An arginine that projects from a helix, with a tyrosine as its neighbour in the sequence, is the landmark of this site on the small ribosomal subunit protein bS20 from an Acidobacteriota bacterium. The site is largely helical and rich in arginine and lysine. The starting binder was an acidic minibinder of 93 residues with three helices.

Target sequence: MANIRSAEKQRRQAAKAQVRNRTGKSRLKSALKKARTAIAGGDTDINILRSGYSEIDKAARRGLIKNNTADRYKSRLAAAAKRVAK

Starting binder sequence: DPVDLNEVLDDIANAFDNEFYDKLSKKFQKKFTALLNELEDEALEKMQKRIEEDGEEKSYDEWFDEFYEFFAERIDKFLKAVEAAEAAEAAHQ

All structures and outcomes described here were predicted by computation, and binding was never measured.

The landmark arginine, target Arg72, lay between binder helices 1 and 2 in the starting model. Helix 1 also reached target Lys29, Arg36, Asn68 and Tyr73, while helix 2 faced target Arg76. Helix 3 ran along the target's N-terminal region, from Met1 to Arg20. Each round applied one or more substitutions to the best design so far and was judged against it.

Round 1 changed tyrosine 21 to lysine and glutamate 83 to glutamine, and the modelled interface deteriorated. Binder Tyr21, in helix 1, had rested against target Asn68, and binder Glu83, in helix 3, against target Met1. The variant could not be placed reliably on the target, so its contacts were unknown. Both substitutions made the binder more positive, which may have been unwelcome on so basic a surface. Neither was kept.

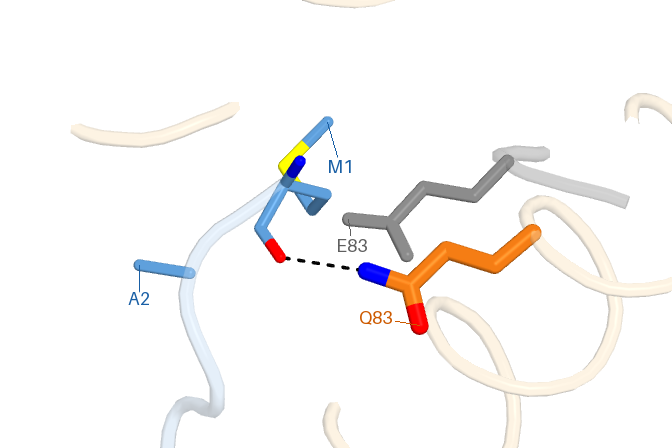
Glutamate 83 to glutamine near target Met1 and Ala2, with the old side chain in gray, the new one in orange and target residues in blue. Each close-up shows one of several predicted models, with close polar atoms joined by dashes; the text follows the consensus of the predictions, so the two can differ.

In round 2, phenylalanine 16 to tyrosine and isoleucine 75 to valine left the modelled interface about as good as before. The original side chains, from helices 1 and 3, had both packed against target Ile4, and neither replacement held a consistent contact with the target. Those particular contacts therefore seemed dispensable. The starting design remained the best so far.

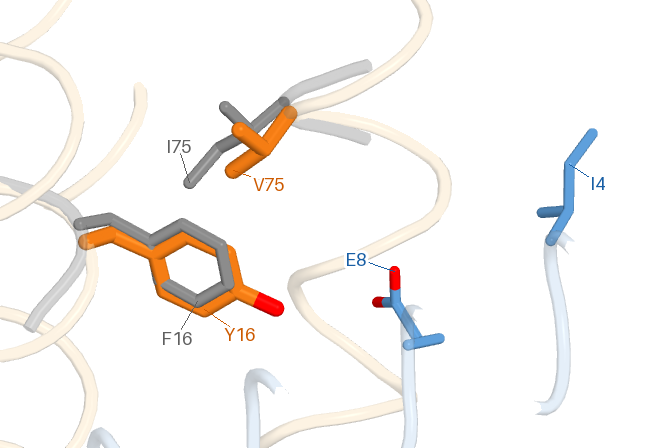
Phenylalanine 16 to tyrosine and isoleucine 75 to valine, shown with target Ile4 and Glu8.

Round 3 converted glutamate 40 to glutamine, which was predicted to stabilize the complex. In helix 2, the glutamate had formed salt bridges with target Arg72 and Arg76. The glutamine hydrogen-bonded to Arg72 and still lay against Arg76. A neutral amide is less costly to remove from water than a carboxylate, which might explain why giving up salt bridges paid off here. This variant became the best design so far.

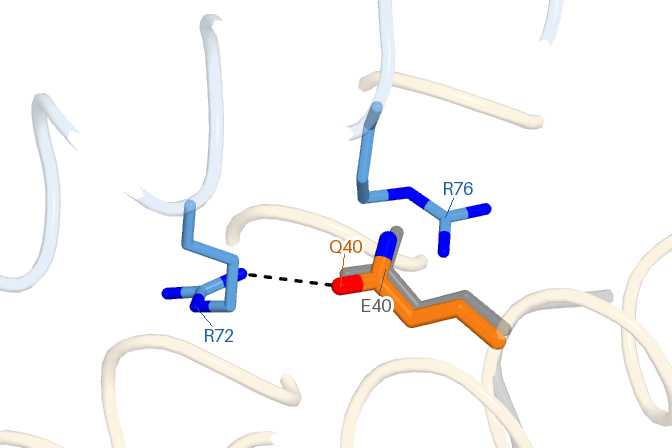
Glutamate 40 to glutamine beside target Arg72 and Arg76.

Round 4 combined glutamate 7 to arginine, asparagine 14 to proline and phenylalanine 64 to valine. The modelled interface deteriorated sharply, and no dependable binding arrangement emerged. Binder Glu7 had paired with target Lys29, binder Asn14 had hydrogen-bonded to target Arg72 and Tyr73, and binder Phe64 had packed against target Lys16. A reversed charge, a proline within helix 1 and a smaller hydrophobic side chain were all plausible causes, but they could not be separated. The set was discarded.

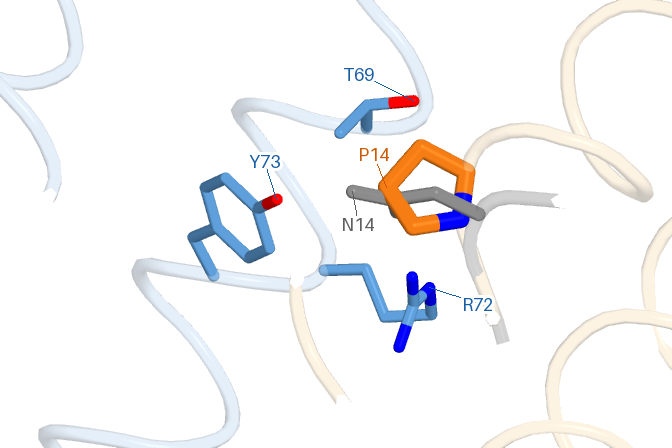
Asparagine 14 to proline, with target Thr69, Arg72 and Tyr73.

Changing phenylalanine 20 to methionine in round 5 had no appreciable effect on predicted stability. The ring, in helix 1, had touched target Ile4, whereas the methionine found no lasting partner. Elsewhere, binder Asn37 gained packing against target Arg72, and binder Asp76 lost it against target Arg5. Again a contact with Ile4 appeared expendable, and the substitution was not retained.

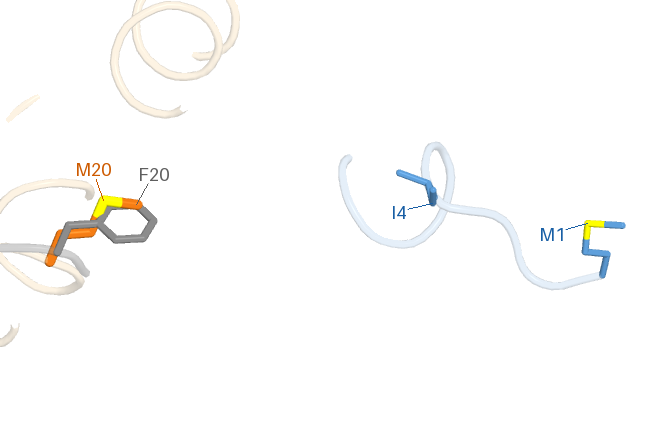
Phenylalanine 20 to methionine near target Met1 and Ile4.

Round 6 took asparagine 6 to histidine, and the modelled interface was essentially unchanged. Both side chains leaned on target Arg36 from the beginning of helix 1, so the imidazole apparently offered nothing beyond the amide. Asparagine stayed in place.

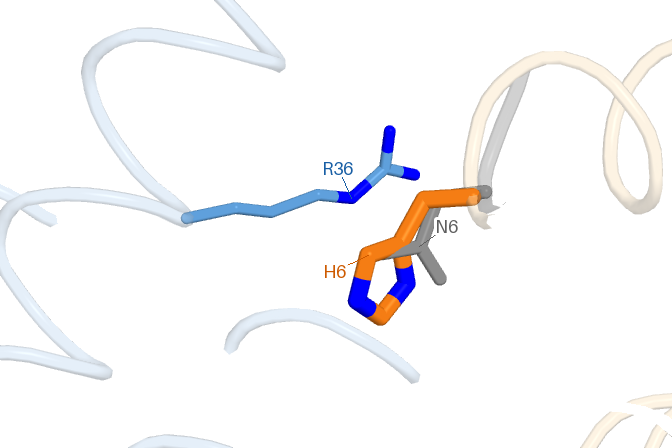
Asparagine 6 to histidine next to target Arg36.

The substitutions of round 7, aspartate 10 to valine, aspartate 17 to tyrosine and tyrosine 60 to glutamine, were predicted to destabilize the complex severely. Binder Asp10 had formed a salt bridge with target Arg36 and packed against Tyr73. Binder Asp17 had paired with target Arg72 and hydrogen-bonded to Asn68 and Thr69, while binder Tyr60 had lain against target Arg20. The variant's position on the target was uncertain. Stripping acids from helix 1 was a likely cause, although no single substitution could be blamed, and all were dropped.

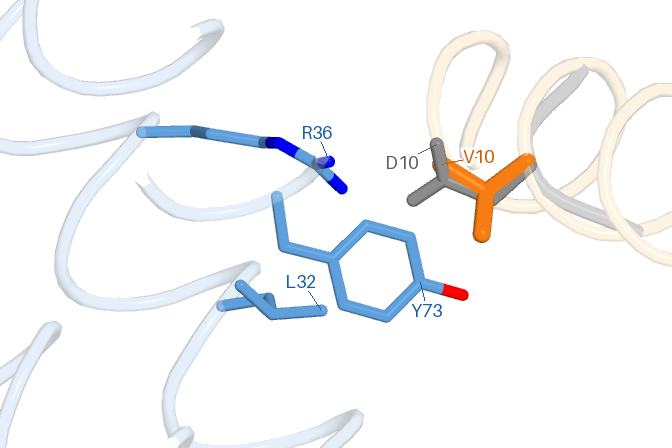
Aspartate 10 to valine, with the variant overlaid on the earlier design's pose, near target Leu32, Arg36 and Tyr73.

With glutamate 7 to glutamine, tyrosine 21 to valine and aspartate 22 to tyrosine in round 8, the modelled interface deteriorated. These helix 1 positions had supplied, respectively, a salt bridge to target Lys29, packing against target Asn68 and a salt bridge to target Lys66. Neutral replacements could not reproduce the charge pairs, but the model gave no trustworthy placement from which to judge what mattered most. None was carried forward.

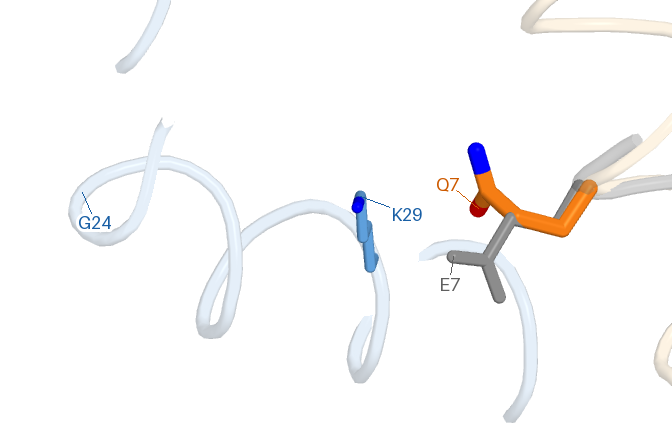
Glutamate 7 to glutamine, shown with target Gly24 and Lys29.

Round 9 introduced tyrosine 21 to glutamine alone, and this was predicted to destabilize the complex. The tyrosine had packed against target Asn68, which the glutamine only grazed, and the hydrogen bond from binder Gln40 to target Arg72 disappeared. The broad aromatic ring probably provided a surface that a flexible side chain could not, a reading consistent with the earlier variants bearing lysine or valine here. Tyrosine was retained.

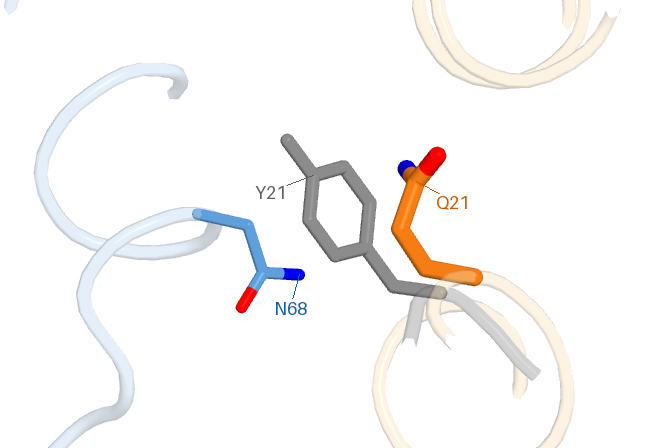
Tyrosine 21 to glutamine beside target Asn68.

In round 10, aspartate 17 to glutamate improved the modelled interface. The longer acid, in helix 1, preserved the salt bridge with target Arg72 and the hydrogen bond to Thr69, gave up the hydrogen bond to Asn68, and now also packed against Arg72. Binder Asp10 gained its own salt bridge to that arginine, and binder Leu24 and Glu83 made new contacts with target Met1. The extra methylene seemed to let the acids settle more closely around Arg72. The variant became the best design so far.

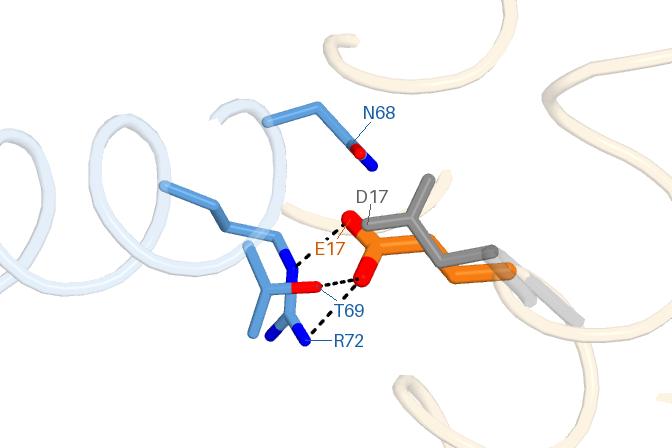
Aspartate 17 to glutamate among target Asn68, Thr69 and Arg72.

Round 11 changed glutamate 17 to glutamine, and a large destabilization of the complex was predicted. The amide hydrogen-bonded to target Asn68 and Arg72, but the salt bridge to Arg72 was gone, as was the one from binder Asp10. Because the two side chains are almost the same size, the result pointed to a need for negative charge at position 17. The exchange that had helped at position 40 thus had the opposite effect beside the same arginine, and glutamate was kept.

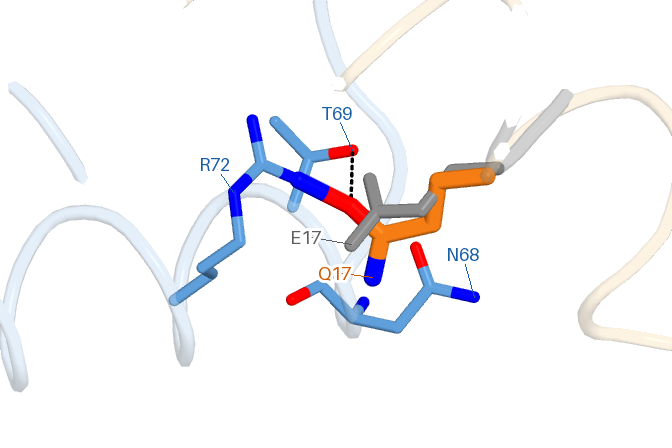
Glutamate 17 to glutamine, with target Asn68, Thr69 and Arg72.

Asparagine 14 to aspartate and aspartate 76 to glutamate were made together in round 12, and the modelled interface improved greatly. Binder Asp14 turned a hydrogen bond with target Arg72 into a salt bridge, and it packed against target Tyr73 while still hydrogen-bonding to it. In helix 3, binder Glu76 kept the packing against target Ile4 and Arg5 and extended it to Ala2. Binder Leu79 and Lys80 also reached Ala2, and binder Asp61 paired with target Lys16, although some packing against target Met1 was lost. Either added charge or added reach could have contributed, and both substitutions entered the best design so far.

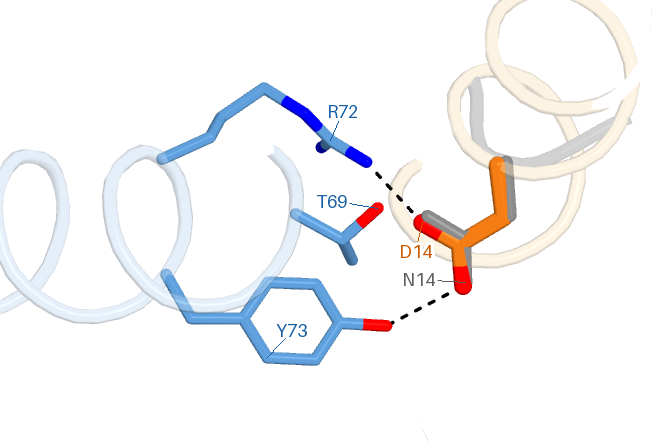
Asparagine 14 to aspartate near target Thr69, Arg72 and Tyr73.

Round 13, leucine 36 to tyrosine, brought a deterioration of the modelled interface. Both side chains packed against target Arg72 from helix 2, but the neighbouring binder Asn37 lost a backbone hydrogen bond with target Arg76. Binder contacts with target Met1 and Ala2 also slipped, while others formed with target Arg36 and Asn68. The larger ring may have nudged the binder out of register, though these mixed changes gave no clear explanation. Leucine remained.

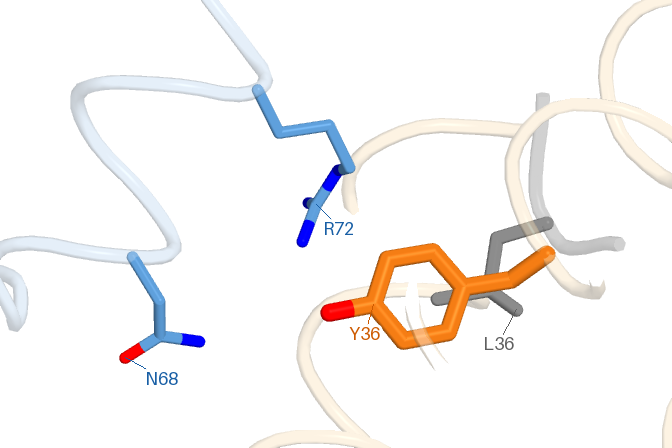
Leucine 36 to tyrosine, shown with target Asn68 and Arg72.

Round 14 brought together asparagine 6 to aspartate, glutamate 69 to lysine and alanine 72 to isoleucine, a combination predicted to stabilize the complex. Binder Asp6 leaned on target Arg36 as the asparagine had. In helix 3, binder Lys69 removed a like-charge approach to target Glu8 and packed against it, but traded a salt bridge with target Arg12 for a nearby like charge. Binder Ile72 packed against target Ile4, Arg5 and Glu8, where the alanine had scarcely made contact, and so appeared to fill a gap. Binder Asp4 and Asp14 gained salt bridges to target Arg36 and Arg22, respectively, while binder Phe16 left target Ile4 and binder Asp61 lost its pairing with target Lys16. The individual contributions were unresolved, and the whole set passed into the best design so far.

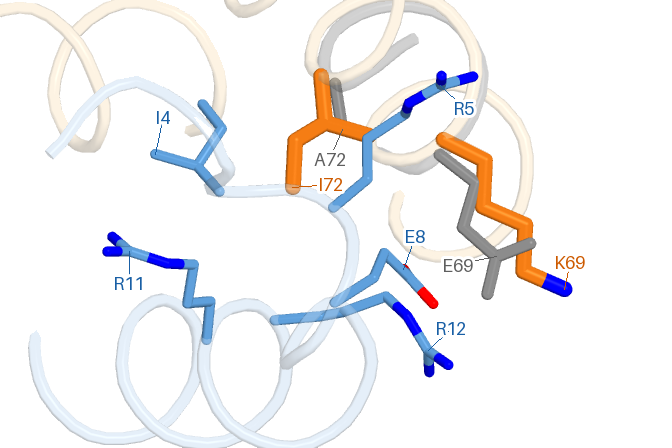
Alanine 72 to isoleucine and glutamate 69 to lysine, facing target Ile4, Arg5, Glu8, Arg11 and Arg12.

Returning glutamate 76 to aspartate in round 15 made little difference to the predicted stability of the complex. By then the glutamate lay along target residues Ala2 to Arg5, hydrogen-bonded to the backbone of Ile4 and Arg5, and formed a salt bridge with Arg5. The shorter aspartate retained only the packing against Ile4 and Arg5, and the contacts did not explain why this cost so little. The result hinted that binder Asp14 had mattered more in round 12, although the surrounding sequence had since changed. Glu76 was kept.

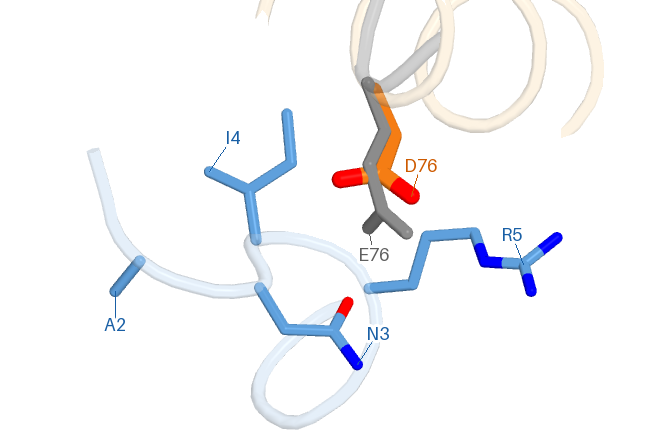
Glutamate 76 to aspartate alongside target Ala2, Asn3, Ile4 and Arg5.

In round 16, aspartate 10 to leucine was predicted to destabilize the complex. The aspartate had linked target Arg36 and Arg72 through salt bridges, whereas the leucine merely packed against target Tyr73 and Arg76. Hydrogen bonds from binder Asn37 and Gln40 to target Arg76 and Arg72 were also lost. New contacts from binder Asp6 and Tyr60 did not compensate. As the valine variant had suggested, a hydrophobic side chain seemed a poor substitute for an acid between these arginines, and the substitution was rejected.

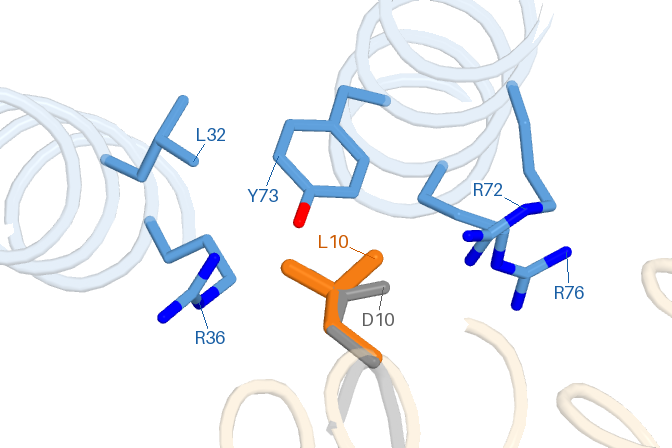
Aspartate 10 to leucine among target Leu32, Arg36, Arg72, Tyr73 and Arg76.

Round 17 paired asparagine 18 to aspartate with isoleucine 72 to alanine, and the modelled interface deteriorated. Binder Asn18, in helix 1, had had no regular partner, and the aspartate only brushed target Gln18. The alanine surrendered the packing against target Ile4, Arg5 and Glu8. Binder Glu17 also loosened its hold on target Asn68 and Thr69, and binder Asp41 lost a salt bridge to target Arg83. Reopening the gap under helix 3 was a plausible cause, but an effect of the new aspartate could not be excluded. Neither substitution was adopted.

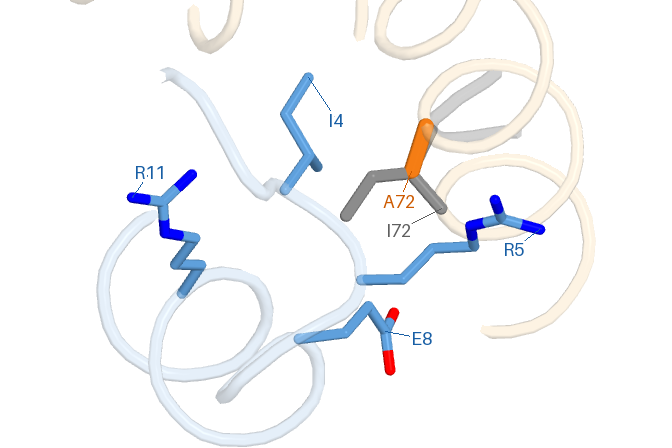
Isoleucine 72 to alanine opposite target Ile4, Arg5, Glu8 and Arg11.

The best design overall was that of round 14, which differed from the start by Asp6, Asp14, Glu17, Gln40, Lys69, Ile72 and Glu76. Its interface was predicted with confidence and was greatly improved over that of the starting model.

Final binder sequence: DPVDLDEVLDDIADAFENEFYDKLSKKFQKKFTALLNELQDEALEKMQKRIEEDGEEKSYDEWFDEFYKFFIERIEKFLKAVEAAEAAEAAHQ

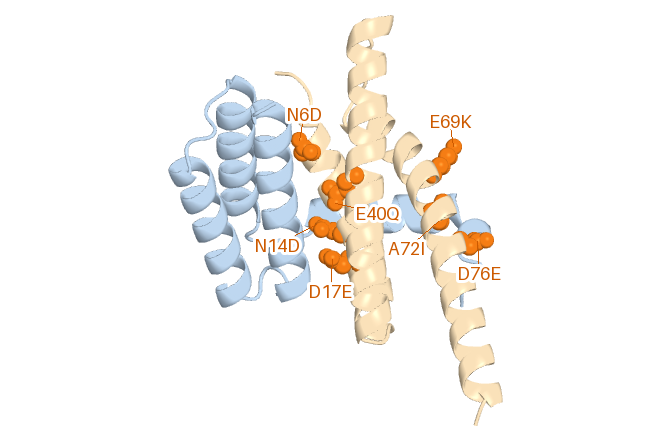
The whole final complex, with the target in pale blue, the binder in pale orange and the side chains that differ from the start as orange spheres.

Taken together, the predictions favored a binder that surrounded target Arg72 with acids from helix 1: aspartate at position 10, glutamate at 17 and, on less direct evidence, aspartate at 14. On helix 2, they preferred neutral glutamine at 40 and leucine over tyrosine at 36. They also favored tyrosine at 21 against target Asn68. A bulky aliphatic side chain at binder position 72, packed against target Ile4, Arg5 and Glu8, appeared useful, although it was never tested alone. The acids at binder positions 7 and 22, facing target Lys29 and Lys66, and binder Phe64 were replaced only in combinations that fared poorly, so keeping them was the cautious choice. Binder positions 6, 16, 20, 75 and 76 tolerated the modest changes tried. The changes to avoid, according to the models, were removing the charge at 10 or 17, losing the ring at 21, enlarging the side chain at 36 and, probably, placing proline within helix 1.